Substitutions in an antibody Fv modelled against a RelE/ParE family toxin

The target is a type II toxin-antitoxin system RelE/ParE family toxin from Acidobacteriota, possibly a single domain of it.

Target sequence: MRRIVFSAEAKSDIRAIPQHIAMNILAAIHRFAEHGIGDVKELRGEAGEKRLRVGDYRVRFTEEHPQTLHIHTVRNRKDAYR

Starting Fv, with each chain numbered sequentially: VH: EVQLVESGGGLIQPGGSLRLSCAASGFLISSDTISWVRQAPGKGLEWVSVIMYLDMTAYADSVKGRFTISRDNSKNTLYLQMSSLRAEDTAVYYCARHTDTGEFYWGQGTMVTVSS VL: DIQMTQSPFTLSASVGDRVTITCRASQSISYFLNWYQQKPGKAPKLLIYAADTLESGVPSRFSGSESGTDFTLTISSLQPEDFATYYCQQTFLVPGTFGQGTKVEIK

This is the structural model for those sequences.
């Protein structure tokens, strides 16, 4: 499984999400890191940045190493570009 | 049977450091949300820190930068590393497991006294 | 953080009395509210979770209810073993914050 690193902003985002939803998002991140499974798209305008879709939420991340995911933000779809 | 046993409490001088342990049995700490909660003598319950799935952590403002929550999955043990201790950190420290049905399983607590 | 405002702070009652303790959340927390009982020198004991669901082994004289952001713990007929301190806790957001407690004392 690839190592997962959360930014300070991503940690703050997660604390603003109801805990049961946050746990589902964390499980989806784990599934992607371990198996490459998830609804992932590359984002335009950011070198190497991608987003993982989890219900109404978008996880923005980069793959900074073959072994590392760096989680940047976790936002509701309507707030994902802020 | 789910069980949590805290240890590592004691008397320490202000500015000192101490590491608390919480040994878990009956469940895997790697898959659960677990908190440290403290209670000063004669006072209410105060959340201190939490570790969530994938080592997502959070801290009360009163301990940020001084306390670090961690776990060792191979020993099924939760830790609270405390540094720069102050008199107001004097409390019984509990670890508590959060179930997805809303239940908390509490340990018996370990006492930390910060006094000169 | 979500603030939990608990009242009263202290309550004097007699065996057989109906006791009501309230908790107000600073924002909507849905049903994610627990009630605990704590006796001196002991860890807190879960009584009620999900606002109104009685924990296994807890006597039926305990009940919980909610209206908006107001939550109520009721003891229908106080027993000698119920003299203790009671806390509410929200489990909706991290951190799961507590009310300040209500000490129920014998009159």
């Amino acid at each position: 499984m690839r190592r997962i690193v959360f930014s300070a902003e991503a940690k703050s985002d997660i604390r603003a999400i109801p805990q049961h939803i946050a746990m589902n998002i964390l499980a989806a991140i784990h599934r992607f890191a371990e198996h490459g499974i998830g609804d992932v798209k590359e984002l335009r305008g950011e070198a190497g940045e991608k987003r993982l879709r989890v219900g109404d939420y978008r996880v923005r991340f980069t793959e900074e190493h073959p072994q590392t995911l760096h989680i940047h933000t976790v936002r509701n779809r309507k707030d994902a570009y802020r | 049977e789910v069980q949590l046993v805290e240890s590592g409490g004691g008397l320490i001088q202000p500015g000192g450091s101490l590491r608390l342990s919480c040994a878990a049995s009956g469940f895997l700490i790697s898959s659960d949300t677990i908190s440290w909660v403290r209670q000063a003598p004669g006072k209410g319950l105060e959340w201190v820190s939490v570790i969530m799935y994938l080592d997502m952590t959070a801290y009360a403002d009163s301990v940020k930068g001084r306390f670090t929550i961690s776990r060792d999955n191979s020993k099924n043990t939760l830790y609270l590393q405390m540094s720069s201790l102050r008199a107001e950190d004097t409390a019984v420290y509990y670890c508590a497991r959060h179930t997805d049905t809303g239940e908390f399983y509490w340990g018996q607590g370990t006492m930390v006294t910060v006094s000169s | 953080d979500i603030q939990m405002t608990q009242s009263p702070f202290t309550l004097s009652a007699s065996v057989g009395d109906r006791v009501t303790i309230t908790c107000r959340a600073s924002q909507s927390i849905s049903y994610f509210l627990n009630w605990y009982q704590q006796k001196p020198g002991k860890a807190p004991k879960l009584l009620i979770y999900a606002a109104d669901t009685l924990e296994s082994g807890v006597p039926s004289r305990f009940s919980g209810s909610e209206s908006g952001t107001d939550f109520t713990l009721t003891i229908s007929s106080l027993q000698p073993e119920d003299f203790a301190t009671y806390y509410c806790q929200q489990t909706f957001l991290v951190p799961g914050t507590f009310g300040q407690g209500t000490k129920v004392e014998i009159k």

Every structure and binding outcome here is computed, and none has been measured.

The first variant is light Phe32His, in CDR-L1, where phenylalanine rests against target His20. The thing to know about this substitution is that it is predicted to leave binding about the same. Histidine keeps the contact, suggesting that another flat ring can serve. The starting sequence remains the working design, the one on which variants are built and against which they are compared.

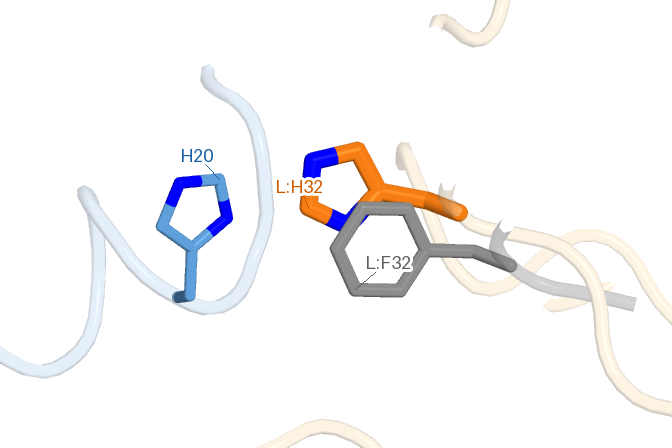
Light Phe32His beside target His20, with the old side chain gray, the new one orange and target residues blue. Throughout, dashed lines are the polar contacts of just the one model drawn; only those that persist from model to model count as bonds in the text.

Heavy Leu54Phe alters a CDR-H2 leucine that contacts target strand residues Ile4 and Phe6 and helix residues Leu26, Ile29 and His30. This variant is predicted to be a worse binder than the working design. It has no reliable pose, perhaps because a rigid ring fits this largely hydrophobic site less well than leucine.

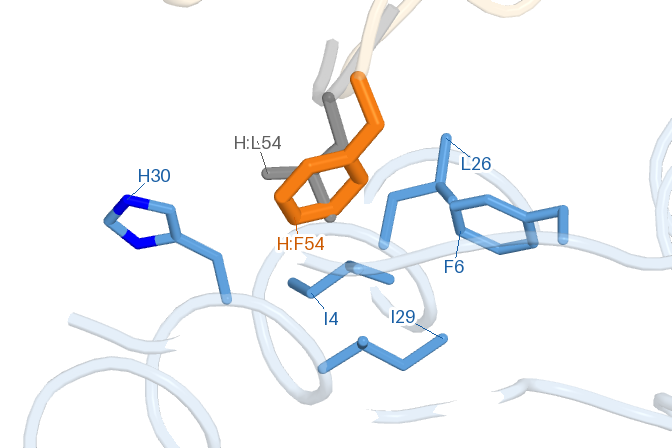
Heavy Leu54Phe with target Ile4, Phe6, Leu26, Ile29 and His30.

Light Phe32Leu replaces the ring next to target His20 with an aliphatic side chain. The predicted change in binding is a large decrease. The complex cannot be placed with confidence. Since histidine is tolerated, ring shape may matter more here than hydrophobicity.

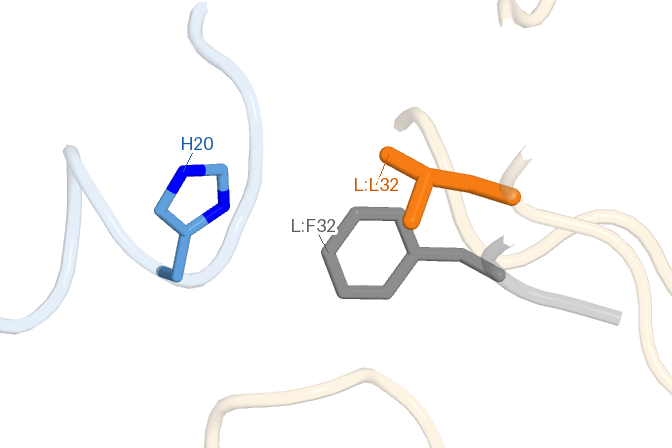
Light Phe32Leu beside target His20.

Heavy Met56Arg changes a CDR-H2 residue lying against target Lys11 and Ile14. The prediction is that it greatly reduces binding. No dependable pose emerges, but a positive charge would plausibly be unwelcome beside a lysine and a nonpolar isoleucine.

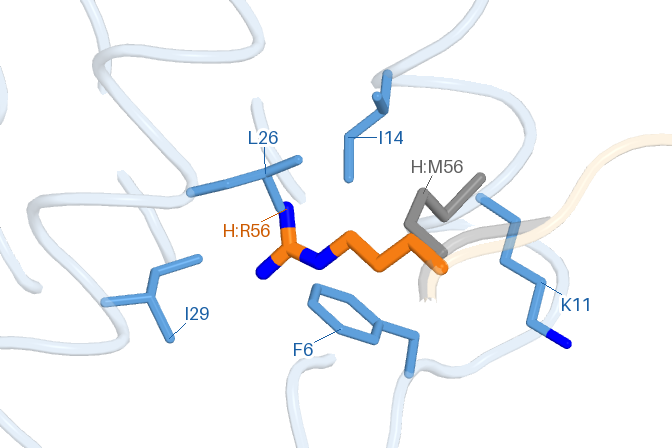
Heavy Met56Arg laid onto the earlier design's pose, with target Phe6, Lys11, Ile14, Leu26 and Ile29.

Light Leu93Ile, in CDR-L3, replaces a leucine that touches target loop residues Ile17 and Pro18. This substitution is predicted to weaken the interaction. The pose is uncertain. Isoleucine branches at the beta carbon, next to the backbone, and may crowd the meeting of the two loops.

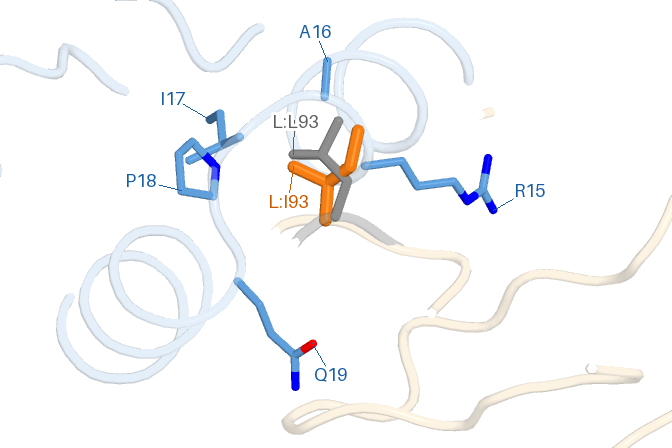
Light Leu93Ile with target residues Arg15 through Gln19.

Heavy Leu54Gly + light Leu93Val changes both the leucine between the target's strand and helix and the one beside target Ile17 and Pro18. The variant is modelled as a far worse binder than the working design, with no trustworthy pose. Glycine removes a hydrophobic side chain and valine adds beta branching, so either could contribute.

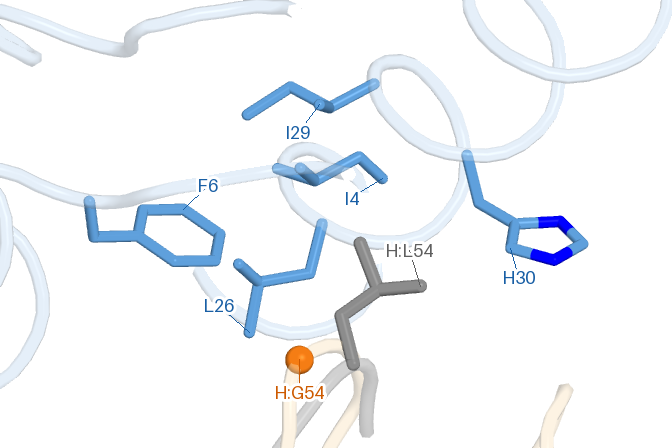
Heavy Leu54Gly with target Ile4, Phe6, Leu26, Ile29 and His30.

Heavy Tyr53Ile replaces a CDR-H2 tyrosine that lies along target Met23, Leu26, Ala27 and His30 and hydrogen bonds to His30. The predicted change in binding is negligible. Isoleucine retains only Leu26 and Ala27, while heavy His98 gains a hydrogen bond to target Gln19. The tyrosine's own hydrogen bond thus seems dispensable, but the working design stays unchanged.

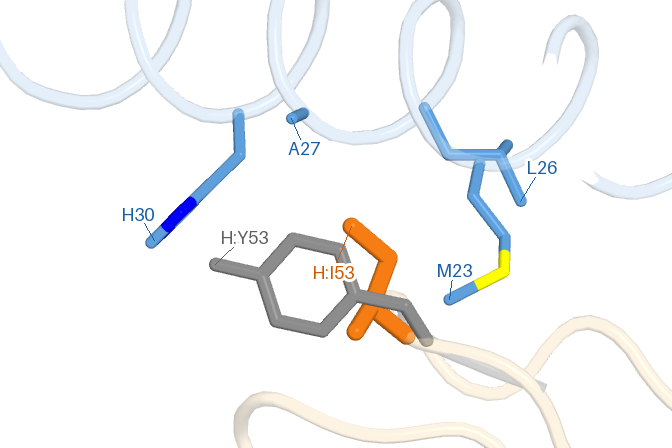
Heavy Tyr53Ile with target Met23, Leu26, Ala27 and His30.

Heavy Leu54Tyr returns to the leucine that meets target Ile4, Phe6, Leu26, Ile29 and His30. The computed verdict is much reduced binding, and the pose is unresolved. Tyrosine fares worse than phenylalanine, possibly because it adds a polar hydroxyl to an already awkward ring.

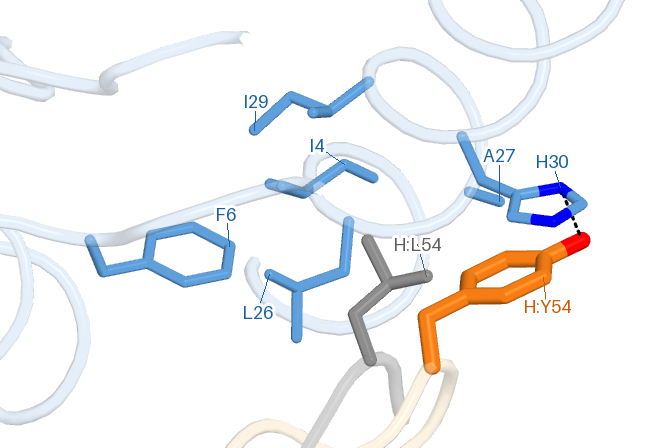
Heavy Leu54Tyr with target Ile4, Phe6, Leu26, Ala27, Ile29 and His30.

Heavy His98Asp alters a CDR-H3 residue that only grazes target Gln19. This substitution is predicted to weaken the interaction severely, and it yields no reliable pose. So slight a contact does not explain the loss, although a charge in a sheltered position could disturb the loop.

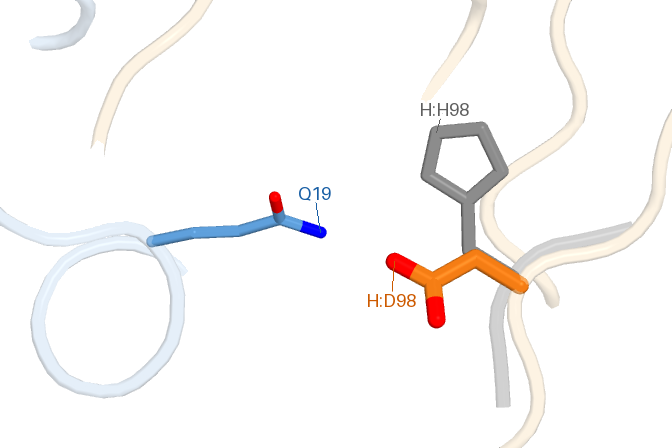
Heavy His98Asp laid onto the earlier design's pose, with target Gln19.

Heavy Tyr53Leu again replaces the tyrosine along target Met23, Leu26, Ala27 and His30. The variant is predicted to be a better binder and becomes the working design. Leucine contacts Leu26 and Ala27, and heavy His98 hydrogen bonds to target Gln19. Isoleucine gave the same contacts, so they do not explain the difference, though leucine's shape may suit this helix face better.

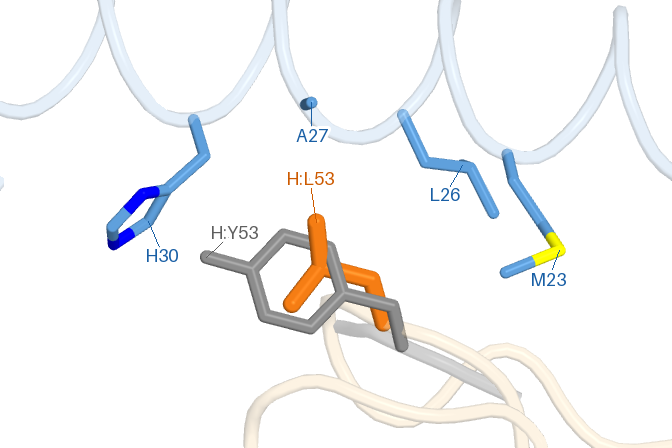
Heavy Tyr53Leu with target Met23, Leu26, Ala27 and His30.

Light Phe32Leu, at the contact with target His20, is now made alongside heavy Leu53. The predicted change in binding is a decrease. Leucine only brushes His20, which supports the inference that a ring covers this residue better.

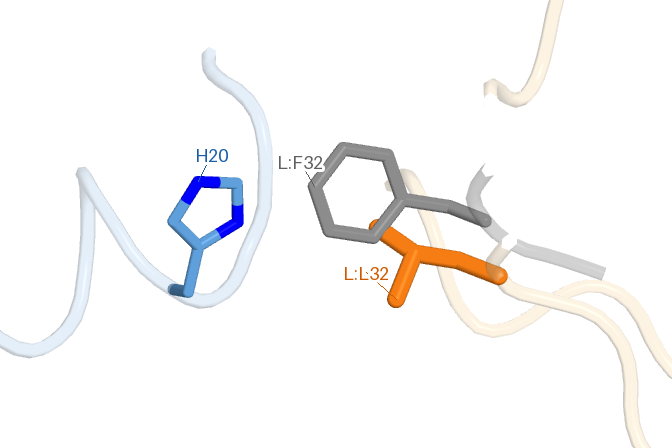
Light Phe32Leu beside target His20.

Light Phe92Val changes a CDR-L3 residue that rests on target Pro18 and forms a backbone-to-backbone hydrogen bond with Gln19. The prediction is reduced binding. Both contacts survive, but light Asp1 loses a salt bridge to target Arg15. Aromatic rings stack well on proline, so valine may simply offer a poorer surface.

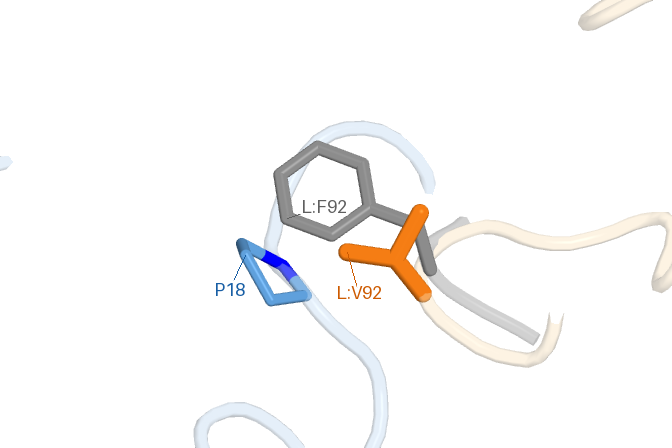
Light Phe92Val beside target Pro18.

Light Phe32Val + light Leu93Arg replaces the ring at target His20 and a leucine that now touches target Ala16, Ile17 and Pro18. The pair is predicted to weaken the interaction greatly. Val32 makes no steady contact, Arg93 touches target Ala16 and hydrogen bonds to its backbone, and the light Asp1 salt bridge is lost. Uncovering His20 is a plausible cost, but this variant alone cannot separate the substitutions.

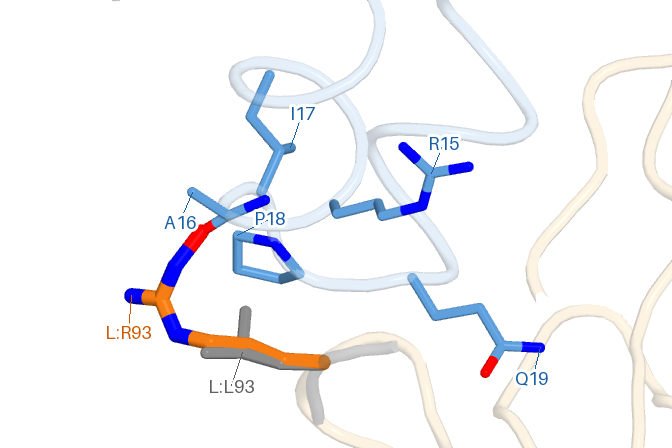
Light Leu93Arg with target residues Arg15 through Gln19.

Light Leu93Arg is next made alone, replacing the leucine against target Ala16, Ile17 and Pro18. This variant is predicted to be about as good a binder as the working design and is not adopted. Arginine hydrogen bonds to the Ala16 backbone and touches Pro18, while heavy Met56 gains contact with target Leu26. The new bond may offset lost nonpolar contact, and the comparison points to Phe32Val as the main liability in the preceding pair.

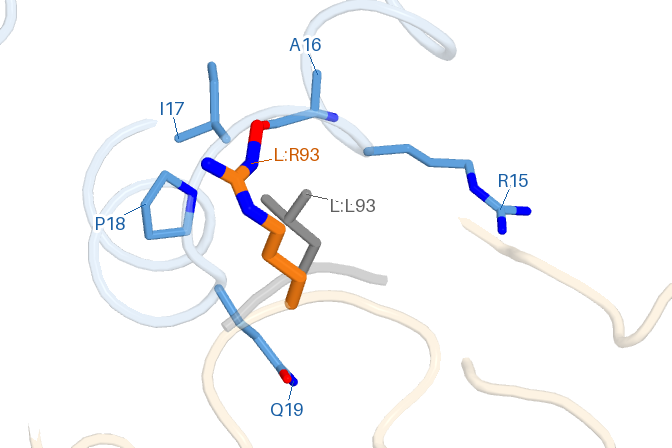
Light Leu93Arg with target residues Arg15 through Gln19.

Heavy Leu53Phe + heavy Tyr59Trp enlarges two CDR-H2 residues, one against target Leu26 and Ala27 and the other just reaching target Arg15. The predicted change in binding is a large decrease, with no dependable pose. Added bulk may be responsible, but neither substitution is isolated, and position 53 has already accommodated a tyrosine ring.

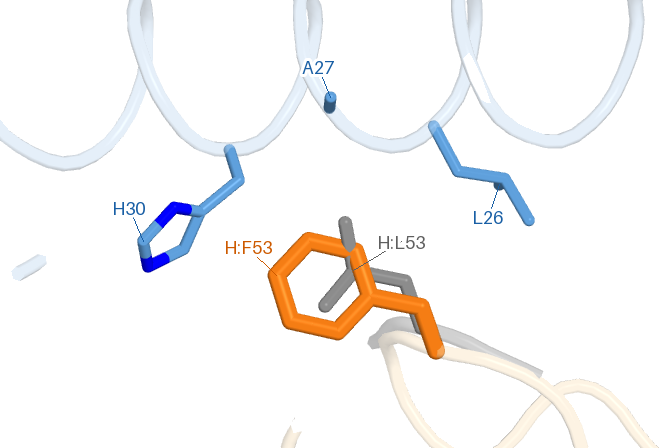
Heavy Leu53Phe with target Leu26, Ala27 and His30.

Heavy Met56Ile replaces the methionine against target Lys11 and Ile14. The computed verdict is enhanced binding, and this becomes the working design. Isoleucine contacts target Phe6, Ile14 and Leu26, probably seating more firmly in the hydrophobic patch. The heavy Thr57 backbone gains a hydrogen bond to target Arg15, and heavy Lys64 no longer holds a like charge near that arginine. These gains apparently outweigh losing the light Asp1 salt bridge and the contact between light Leu93 and target Ile17.

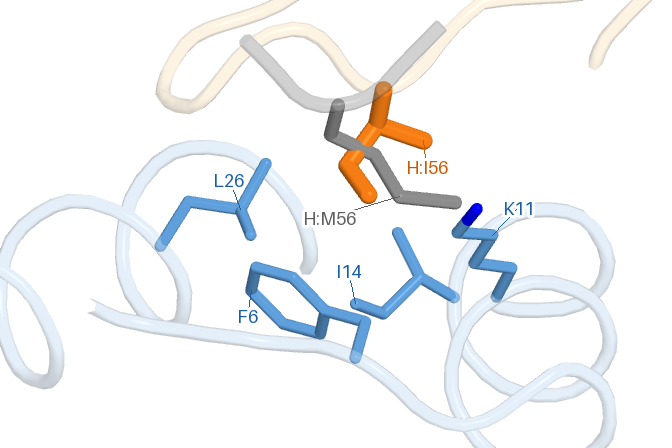
Heavy Met56Ile with target Phe6, Lys11, Ile14 and Leu26.

Light Leu93Arg + light Val94Ile changes adjacent CDR-L3 residues. The leucine now touches target Pro18 and makes a backbone hydrogen bond to Gln19, and the valine lies against Gln19. The pair is predicted to strengthen the interaction and is carried forward. Arg93 keeps Pro18 and hydrogen bonds to the target Ala16 backbone, Ile94 stays against Gln19, and heavy Met52 gains contact with target Met23. Arg93 was neutral in an earlier background and Ile94 is never tested alone, so neither can take sole credit.

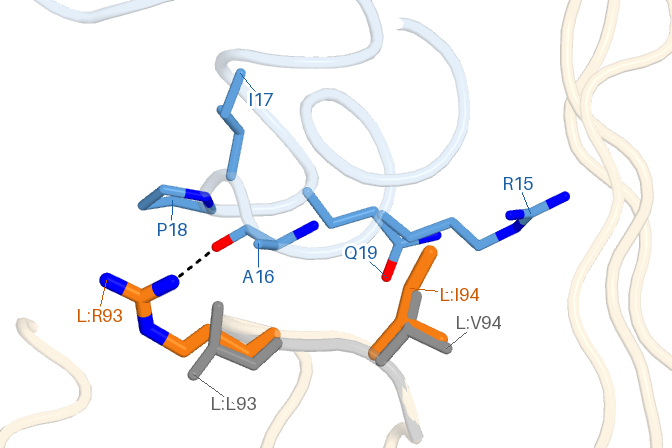
Light Leu93Arg + light Val94Ile with target residues Arg15 through Gln19.

The best design overall carries heavy Tyr53Leu + heavy Met56Ile + light Leu93Arg + light Val94Ile. It is predicted to bind far better than the start, with a confidently modelled interface.

Final sequence: VH: EVQLVESGGGLIQPGGSLRLSCAASGFLISSDTISWVRQAPGKGLEWVSVIMLLDITAYADSVKGRFTISRDNSKNTLYLQMSSLRAEDTAVYYCARHTDTGEFYWGQGTMVTVSS VL: DIQMTQSPFTLSASVGDRVTITCRASQSISYFLNWYQQKPGKAPKLLIYAADTLESGVPSRFSGSESGTDFTLTISSLQPEDFATYYCQQTFRIPGTFGQGTKVEIK

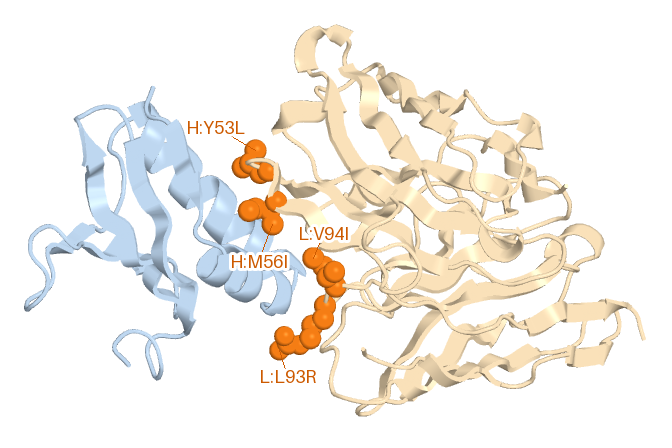
The whole final complex, with the target pale blue, the binder pale orange and side chains that differ from the start as orange spheres.

Against the target's hydrophobic surface around Ile4, Phe6, Ile14, Leu26 and Ile29, the predictions favor aliphatic side chains in CDR-H2: leucine at heavy 53 and 54 and isoleucine at heavy 56. Heavy Met52 covers the neighboring helix, while heavy Thr57 and Ala58 meet target Arg15. Around target Ala16 to His20, they favor a ring at light 32, phenylalanine at light 92, and arginine at light 93 paired with isoleucine at light 94. They disfavor aromatic rings at heavy 54, arginine at heavy 56, aspartate at heavy 98, aliphatic replacements at light 32, valine at light 92 and beta branching at light 93.